The starting design is a nanobody (VHH) modelled against the system killer suppression protein of Alphaproteobacteria, or possibly one domain of it. All structures and binding outcomes here are computed predictions, and none comes from an experiment.

Target sequence: MELDFSSKKLRRQMESEAELKKAFGQLAKPIQMRLGVLANAPTLADVPRTPPERCHELKMNLAGRFAVVLKDNWRLIFRPDHQPVPTKEDGGIDPLRVTAIMIEAVDDYHGK

Starting nanobody: EVQLLESGGGLVQPGGSLRLSCAASGFTLFFYYMSWVRQAPGKGPEWVSGINFILNEIYYADSVKGRFTISRDNSKNTLYLQMNSLRAEDTAVYYCARVRVGAGGTSLYIYYRGQGTLVTVSS

Structure prediction before any mutation:
Amino acid sequence: MELDFSSKKLRRQMESEAELKKAFGQLAKPIQMRLGVLANAPTLADVPRTPPERCHELKMNLAGRFAVVLKDNWRLIFRPDHQPVPTKEDGGIDPLRVTAIMIEAVDDYHGK
Amino acid sequence: EVQLLESGGGLVQPGGSLRLSCAASGFTLFFYYMSWVRQAPGKGPEWVSGINFILNEIYYADSVKGRFTISRDNSKNTLYLQMNSLRAEDTAVYYCARVRVGAGGTSLYIYYRGQGTLVTVSS
Repeated sequence: MELDFSSKKLRRQMESEAELKKAFGQLAKPIQMRLGVLANAPTLADVPRTPPERCHELKMNLAGRFAVVLKDNWRLIFRPDHQPVPTKEDGGIDPLRVTAIMIEAVDDYHGK
Repeated sequence: EVQLLESGGGLVQPGGSLRLSCAASGFTLFFYYMSWVRQAPGKGPEWVSGINFILNEIYYADSVKGRFTISRDNSKNTLYLQMNSLRAEDTAVYYCARVRVGAGGTSLYIYYRGQGTLVTVSS
């Protein structure tokens, strides 16, 4: 899928192995692997919902965003980068038609 | 807009060397699977080499292994193909491509390619 980033800082942090290691330490390799899967997947539906990725839609105030598992409770958070966002007949996001995503954060669900 | 611009082609004698360049714009090379594909006159396209920068995986066709080297310069967003020990059968138009690998790694899908650069290996 086409990858974009919610900020210039986040893009710079993720654009090379050296910057990934500098910004994320032990999470750098997991982030690199997940970015590779996301970049090579044709659609959001092609991103594994099984381990290690466990791709899933977030709930409540983060509805419409998605996560993939990095390590432990750490997640790579992203959203469909479409205007309008592709939807099914029931109004839910249609992952088969999501071909571009915006990377928004690396976040720890239990500590933040 | 996505653009790929190949350069560095030309006429070279057998046993000679050339370095091809591919300047990418509209996307960051680091995230994507990139390949060199060549097409000889009157023939179908032939995959030459591929690189997945994020997974640090580099591949070569058997016909070029040991003679060709794929590389990148992330600061210039540019892909390279160093071609050594050139042979007459290496004569082709060379294309830089952004690609996707199909399930099981047996298929290659081209998303974008440039207009190509001509390499002629002749006495």

Numbering runs sequentially along each chain and follows no antibody scheme. The nanobody uses all three binding loops. In CDR1, Phe31 sits among the target's Leu3, Phe5, Met14, Glu15 and Leu35, a mostly hydrophobic patch where strand meets helices. Phe30 lies along target Glu15, Ser16, Glu17 and Leu20. Thr28 hydrogen-bonds to target Glu15, while Tyr32 bonds to the backbone of target Leu3 and rests on Ala39.

In CDR2, Ile54 and Leu55 lean on the target helix around Gln32 to Gly36, and Asn56 hydrogen-bonds to target Glu17. In CDR3, Arg98 forms a salt bridge with target Glu2, and Arg100 lies over target Asn40 and Pro42. Each round makes replacements in the parent sequence, meaning the best design so far.

Round 1 makes Tyr33→Ala/Tyr111→Asn, and the variant is predicted to bind better. Tyr33 has no lasting target contact, Tyr111 only grazes target Pro42, and neither successor holds a contact. Elsewhere, binder Tyr32 gains a hydrogen bond to the backbone of target Met1 and binder Phe53 meets target Gly36, while binder Thr28 and Ile54 lose their hydrogen bonds. The benefit may come from the loops settling differently. Both replacements are kept.

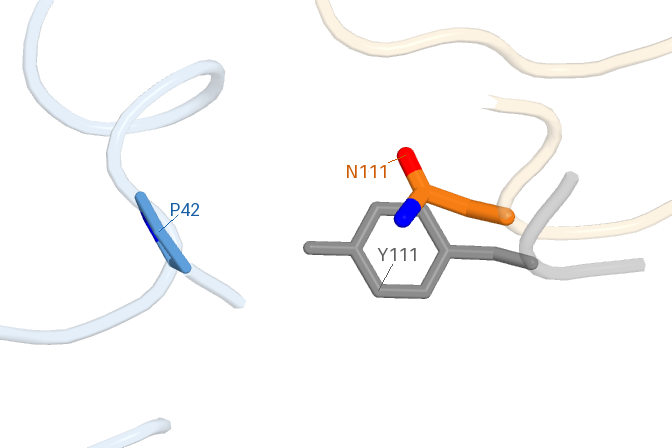
Tyr111→Asn beside target Pro42, with the old side chain gray, the new one orange and target residues blue, as in all close-ups. Throughout, dashed lines are the polar contacts of just the one model drawn; a bond that most other predictions lack is treated as absent in the text.

Round 2 tries Arg100→Phe, and the predicted effect is positive. Both side chains cover target Asn40 and Pro42, but an aromatic ring plausibly fits against proline better than a flexible, charged chain does. Binder Thr28 also regains its bond to target Glu15. Phe100 joins the parent sequence.

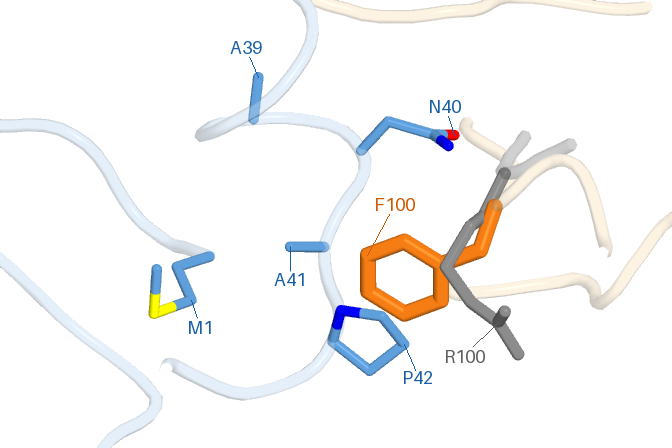
Arg100→Phe with target Met1 and Ala39 through Pro42.

With Phe53→Gly/Ile54→Val in round 3, the nanobody is predicted to bind better. Gly53 gives up a faint contact with target Gln32. Ile54, by now lying on target Gly36, Val37 and Asn40, gives way to a valine that rests on target Gln32 and hydrogen-bonds to it through its own backbone. Binder Leu55 picks up target Met33. Less bulk may let CDR2 reseat on this helix, and the pair is carried forward.

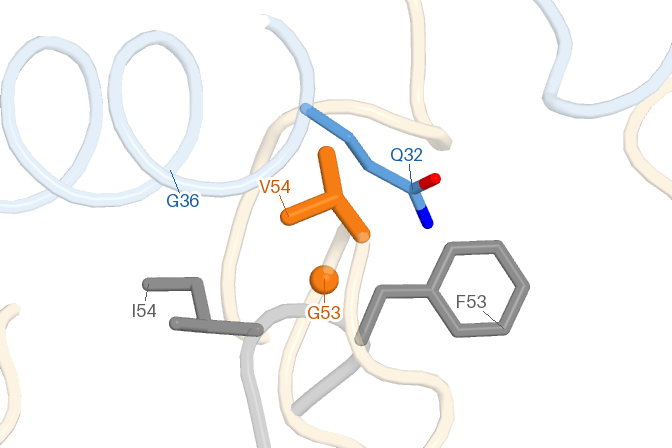
Phe53→Gly/Ile54→Val near target Gln32 and Gly36, with the old binder laid onto the new pose.

Round 4, Phe31→Tyr/Gly102→Ser/Gly105→Thr/Tyr109→Ser, has a negative predicted effect. Tyr31 stays in the hydrophobic patch and adds hydrogen bonds to the backbone of target Met14 and Glu15. The three CDR3 positions have no stable contact before or after. The contacts do not explain the loss, and the parent sequence stands.

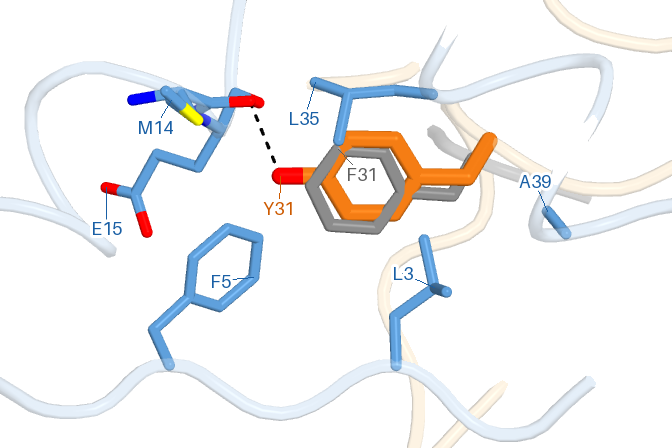
Phe31→Tyr among target Leu3, Phe5, Met14, Glu15 and Leu35.

Round 5 combines Thr28→Val/Phe31→Met/Val54→Trp/Tyr112→Thr and is predicted to bind far worse. No reliable placement on the target emerges, so we can reason only from the old contacts. Valine cannot supply the hydroxyl of Thr28, which now bonds to target Arg11. Methionine takes the ring out of the hydrophobic patch, and tryptophan may crowd target Gln32. Any of these could contribute.

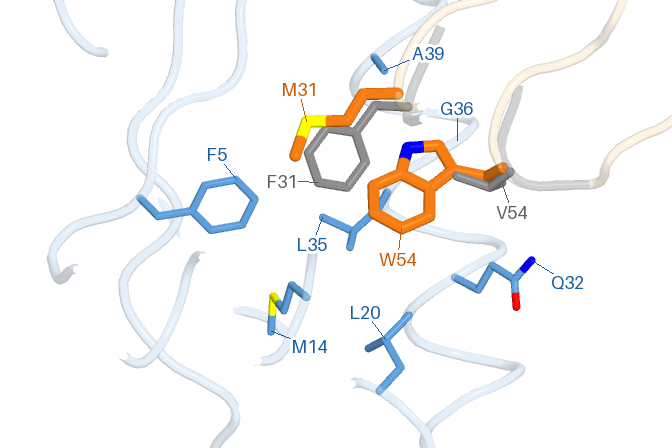
Phe31→Met/Val54→Trp with target Phe5, Met14, Gln32 and Leu35.

In round 6, Thr28→Ser/Asn52→Phe/Ile58→Thr/Tyr109→Thr gives a design predicted to bind better. Ser28 still touches target Glu15 but lacks the bond to Arg11, and binder Leu55 leaves target Met33. The other three positions make no persistent contact in either form, so the gain has no evident source at the interface. All four replacements enter the parent sequence.

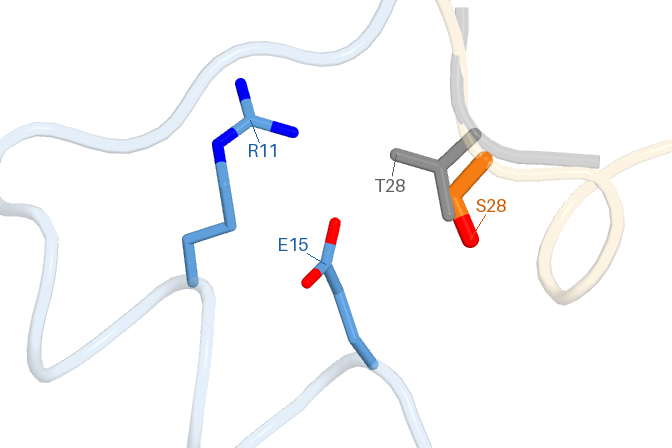
Thr28→Ser beside target Arg11 and Glu15.

Round 7 pairs Phe31→Tyr/Val99→Leu, with a negative predicted effect. Tyr31 trades packing against target Glu15 for a bond to the Met14 backbone, and Leu99, like valine, only brushes target Asn40. Contacts around that asparagine shift: binder Phe100 leaves it, binder Ala33 bonds to it, and binder Val101 packs against it with an altered backbone bond. This rearrangement may be the cost, and the pair is dropped.

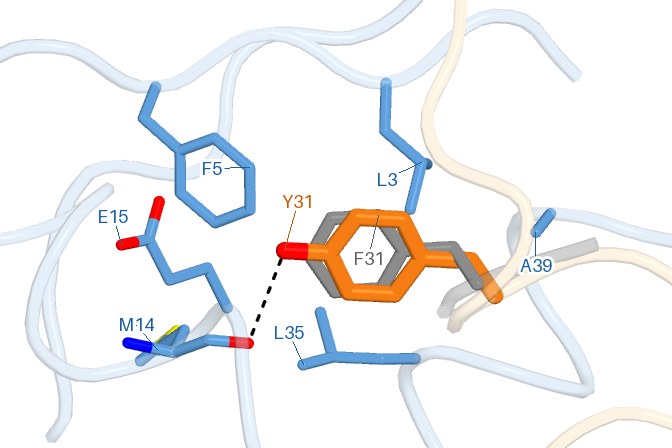
Phe31→Tyr with target Leu3, Phe5, Met14, Glu15 and Ala39.

Round 8 takes Phe31→Tyr alone, and predicted binding is about the same. The ring keeps target Leu3, Phe5, Met14 and Leu35, and the added bond to the Met14 backbone brings no net gain, perhaps because burying a hydroxyl has its own price. This points to Leu99, alone or in combination, as the trouble in round 7. Phe31 stays.

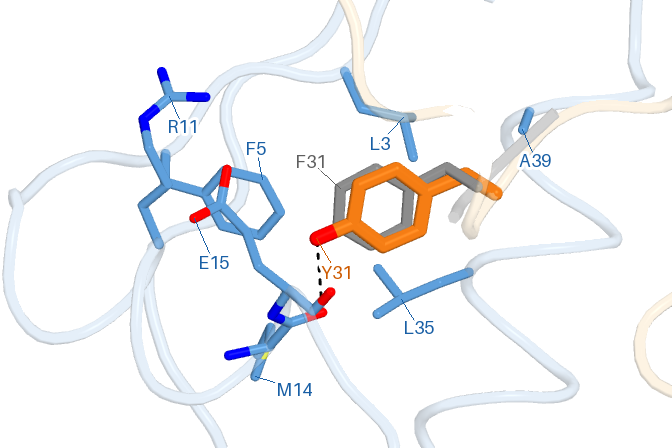
Phe31→Tyr amid target Leu3, Phe5, Arg11, Met14 and Leu35.

For Phe31→Tyr/Thr106→Gly in round 9, the predicted effect is neutral. Tyr31 repeats its contacts, and CDR3 position 106 has no steady partner as either residue. Neither replacement is adopted.

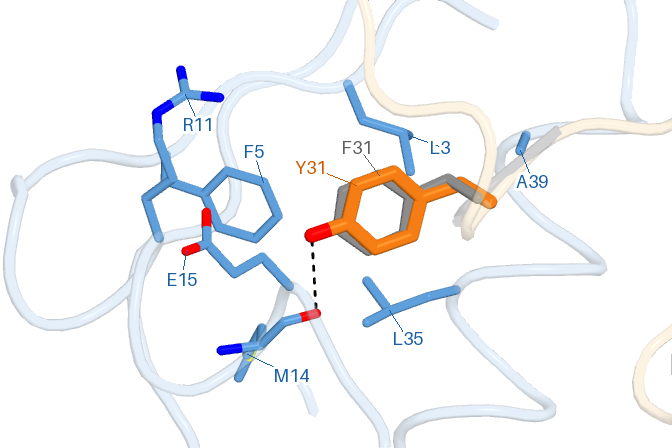
Phe31→Tyr near target Phe5, Arg11, Met14, Glu15 and Leu35.

Round 10 introduces Phe30→His/Tyr32→Val/Val99→Tyr/Val101→His, and the predicted effect is strongly negative. The variant cannot be positioned with confidence. Histidine is more polar than Phe30, which spans target Glu15 to Glu17, Leu20 and Gln32, and valine lacks the hydroxyl that Tyr32 can offer the backbone of target Leu3. A weakened CDR1 is plausible, though the CDR3 replacements may share the blame.

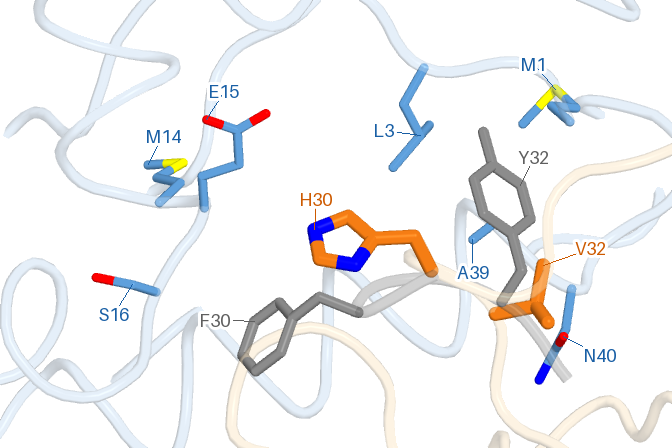
Phe30→His/Tyr32→Val with target Leu3, Glu15, Ser16 and Ala39.

After Arg98→His in round 11, the design is predicted to bind far worse. Arg98 supplies the salt bridge to target Glu2, and its replacement leaves no dependable complex. Histidine is shorter and mostly uncharged at neutral pH, so this single change suggests that the charge pair is an anchor.

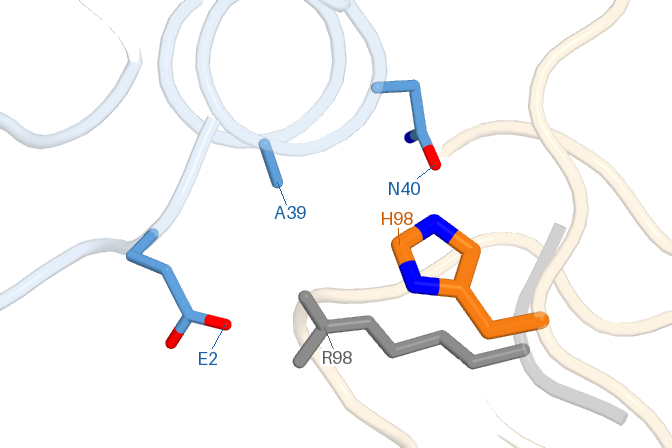
Arg98→His beside target Glu2, Ala39 and Asn40.

Round 12, Val101→His, leaves predicted binding essentially unchanged. The hydrogen bond to target Asn40 comes from the binder's backbone and survives, while added packing on that residue brings no clear benefit. His101 alone therefore does not account for round 10. The parent sequence keeps valine.

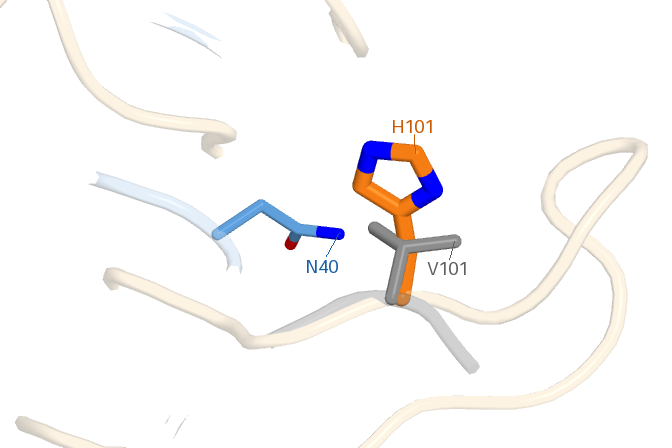
Val101→His beside target Asn40.

Round 13 makes Tyr32→Leu/Val54→Trp/Asn56→Tyr/Phe100→Lys, with a strongly negative predicted effect. The placement is too uncertain to read new contacts. Leucine cannot reproduce the tyrosine's bond to target Leu3, tryptophan adds bulk where Val54 now meets target Met33, and lysine puts a flexible charge back at the position facing target Pro42. Their shares cannot be separated.

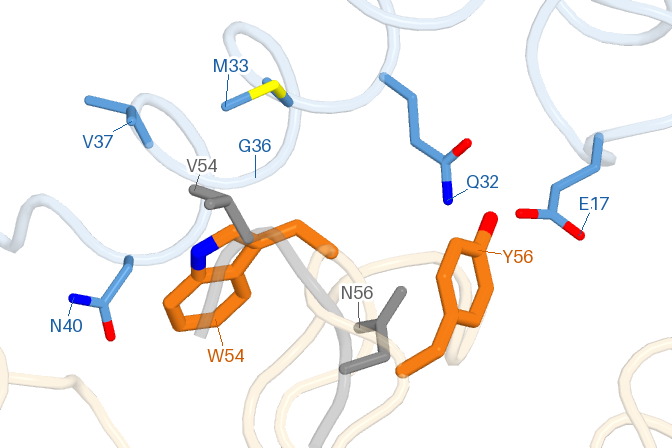
Val54→Trp/Asn56→Tyr near target Glu17, Gln32 and Met33, with the variant laid onto the earlier design's pose.

The round 14 variant, Phe100→Leu/Val101→Ser, is predicted to bind far worse. Yet Leu100 still covers target Asn40 and Pro42, Ser101 bonds backbone to backbone with that asparagine, and binder Ala33 gains a bond to it. The contacts alone do not explain so large a drop. A preference for a flat ring at position 100 would agree with round 2, but serine may also matter.

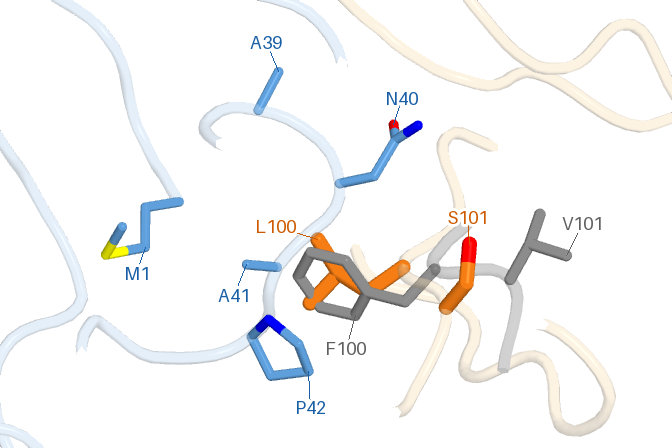
Phe100→Leu/Val101→Ser with target Met1 and Ala39 through Pro42.

Round 15 tests Val99→Ile/Tyr112→Glu, and the predicted effect is sharply negative. Position 99 still only skims target Asn40, whose hydrogen bond passes from binder Val101 to Ala33. Tyr112 lightly touches target Glu2, whereas Glu112 holds no contact. The new carboxylate might repel that glutamate or compete for binder Arg98, and the shift at target Asn40 could add to the loss.

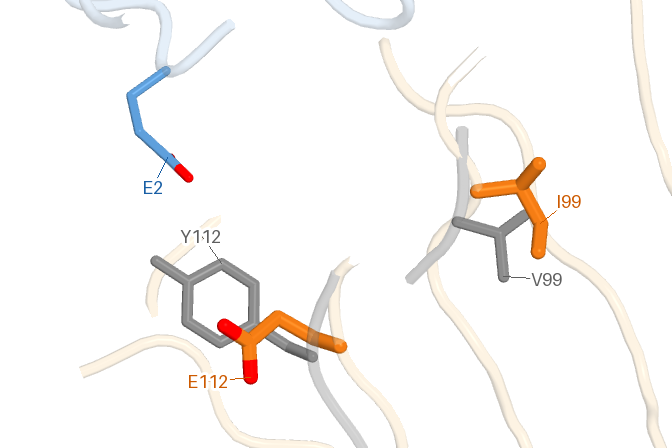
Val99→Ile/Tyr112→Glu with target Glu2.

With Phe30→Trp in round 16, the nanobody is predicted to bind worse. Tryptophan touches the same target residues: Glu15, Ser16, Glu17, Leu20 and Gln32. The larger ring finds no new partner and presumably fits this surface less comfortably, so Phe30 remains.

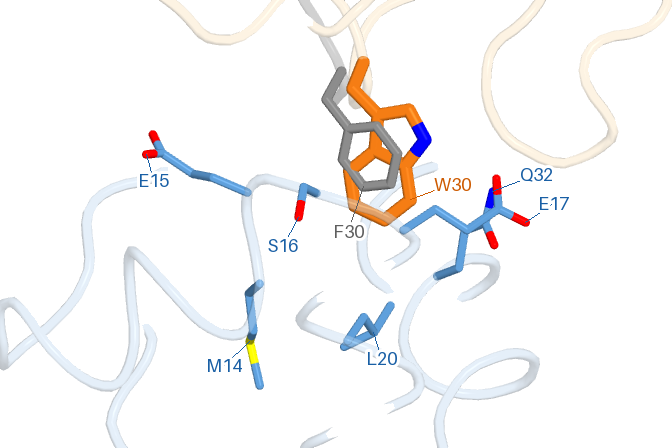
Phe30→Trp against target Met14 through Glu17, Leu20 and Gln32.

Round 17 brings Phe30→Glu/Val101→Tyr, for a large negative predicted effect. No trustworthy binding geometry results. Glutamate would replace a packed ring with a negative charge beside target Glu15 and Glu17, which makes repulsion a likely cause, although Tyr101 is not tested alone.

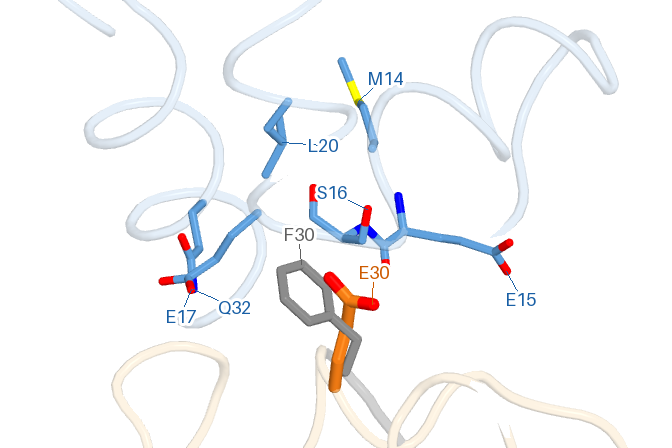
Phe30→Glu near target Glu15, Glu17 and Leu20, with the variant laid onto the earlier design's pose.

In round 18, the Tyr32→Asp/Tyr112→Lys variant is predicted to bind far worse and finds no convincing seat on the target. Aspartate is probably too short and polar to both reach the backbone of target Leu3 and cover Ala39. Lysine near target Glu2 might look attractive, but it does not rescue the pair.

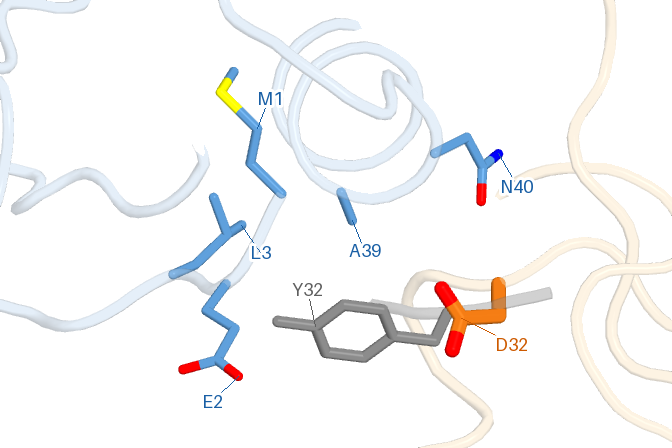
Tyr32→Asp with target Met1, Glu2, Leu3, Ala39 and Asn40.

Round 19 applies Ser28→Asp/Phe30→Leu/Arg98→Gln/Phe100→Met, and the predicted effect is strongly negative. The modelled complex is again unreliable. The replacements remove two packed rings and the charge that pairs with target Glu2, and put an acid at the position beside target Glu15. Several losses probably add together.

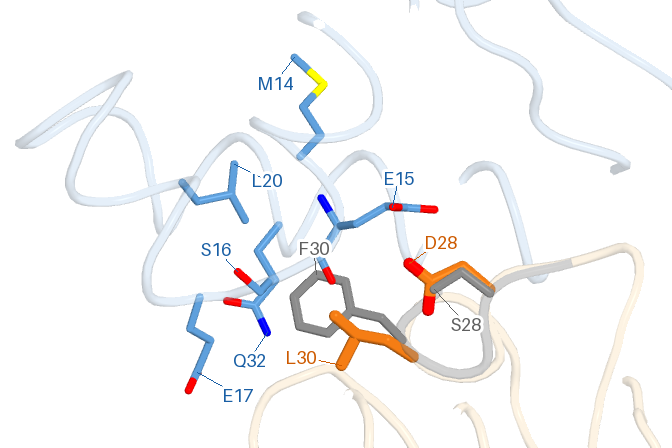
Ser28→Asp/Phe30→Leu near target Glu15, Glu17 and Leu20, with the variant laid onto the earlier design's pose.

The best design overall is the parent sequence from round 6, carrying Thr28→Ser/Tyr33→Ala/Asn52→Phe/Phe53→Gly/Ile54→Val/Ile58→Thr/Arg100→Phe/Tyr109→Thr/Tyr111→Asn. It is predicted to bind far better than the start, with a confidently modelled interface.

Final nanobody: EVQLLESGGGLVQPGGSLRLSCAASGFSLFFYAMSWVRQAPGKGPEWVSGIFGVLNETYYADSVKGRFTISRDNSKNTLYLQMNSLRAEDTAVYYCARVFVGAGGTSLTINYRGQGTLVTVSS

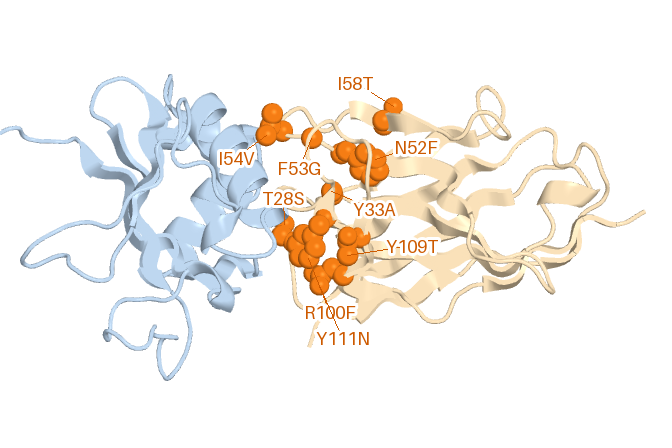
The whole final complex, with the target pale blue, the binder pale orange and side chains that differ from the start as orange spheres.

Against this target, the predictions favor an aromatic CDR1. Binder position 30 prefers phenylalanine to tryptophan along target Glu15 to Leu20. Position 31 takes phenylalanine or tyrosine in the patch formed by target Leu3, Phe5, Met14 and Leu35. Tyr32 links target Leu3 and Ala39 and appears worth keeping, though it is only ever replaced alongside other residues.

In CDR3, the predictions favor arginine at 98 for target Glu2 and phenylalanine at 100 over target Asn40 and Pro42. Binder position 101 works through its backbone and accepts valine or histidine. In CDR2, the small Gly53 and Val54 are favored as a pair. The predictions argue against giving up the salt bridge. Less certainly, since the evidence comes from combined replacements, they also argue against acids near the target's Glu2, Glu15 and Glu17, tryptophan at binder position 54, and side chains larger than valine at 99.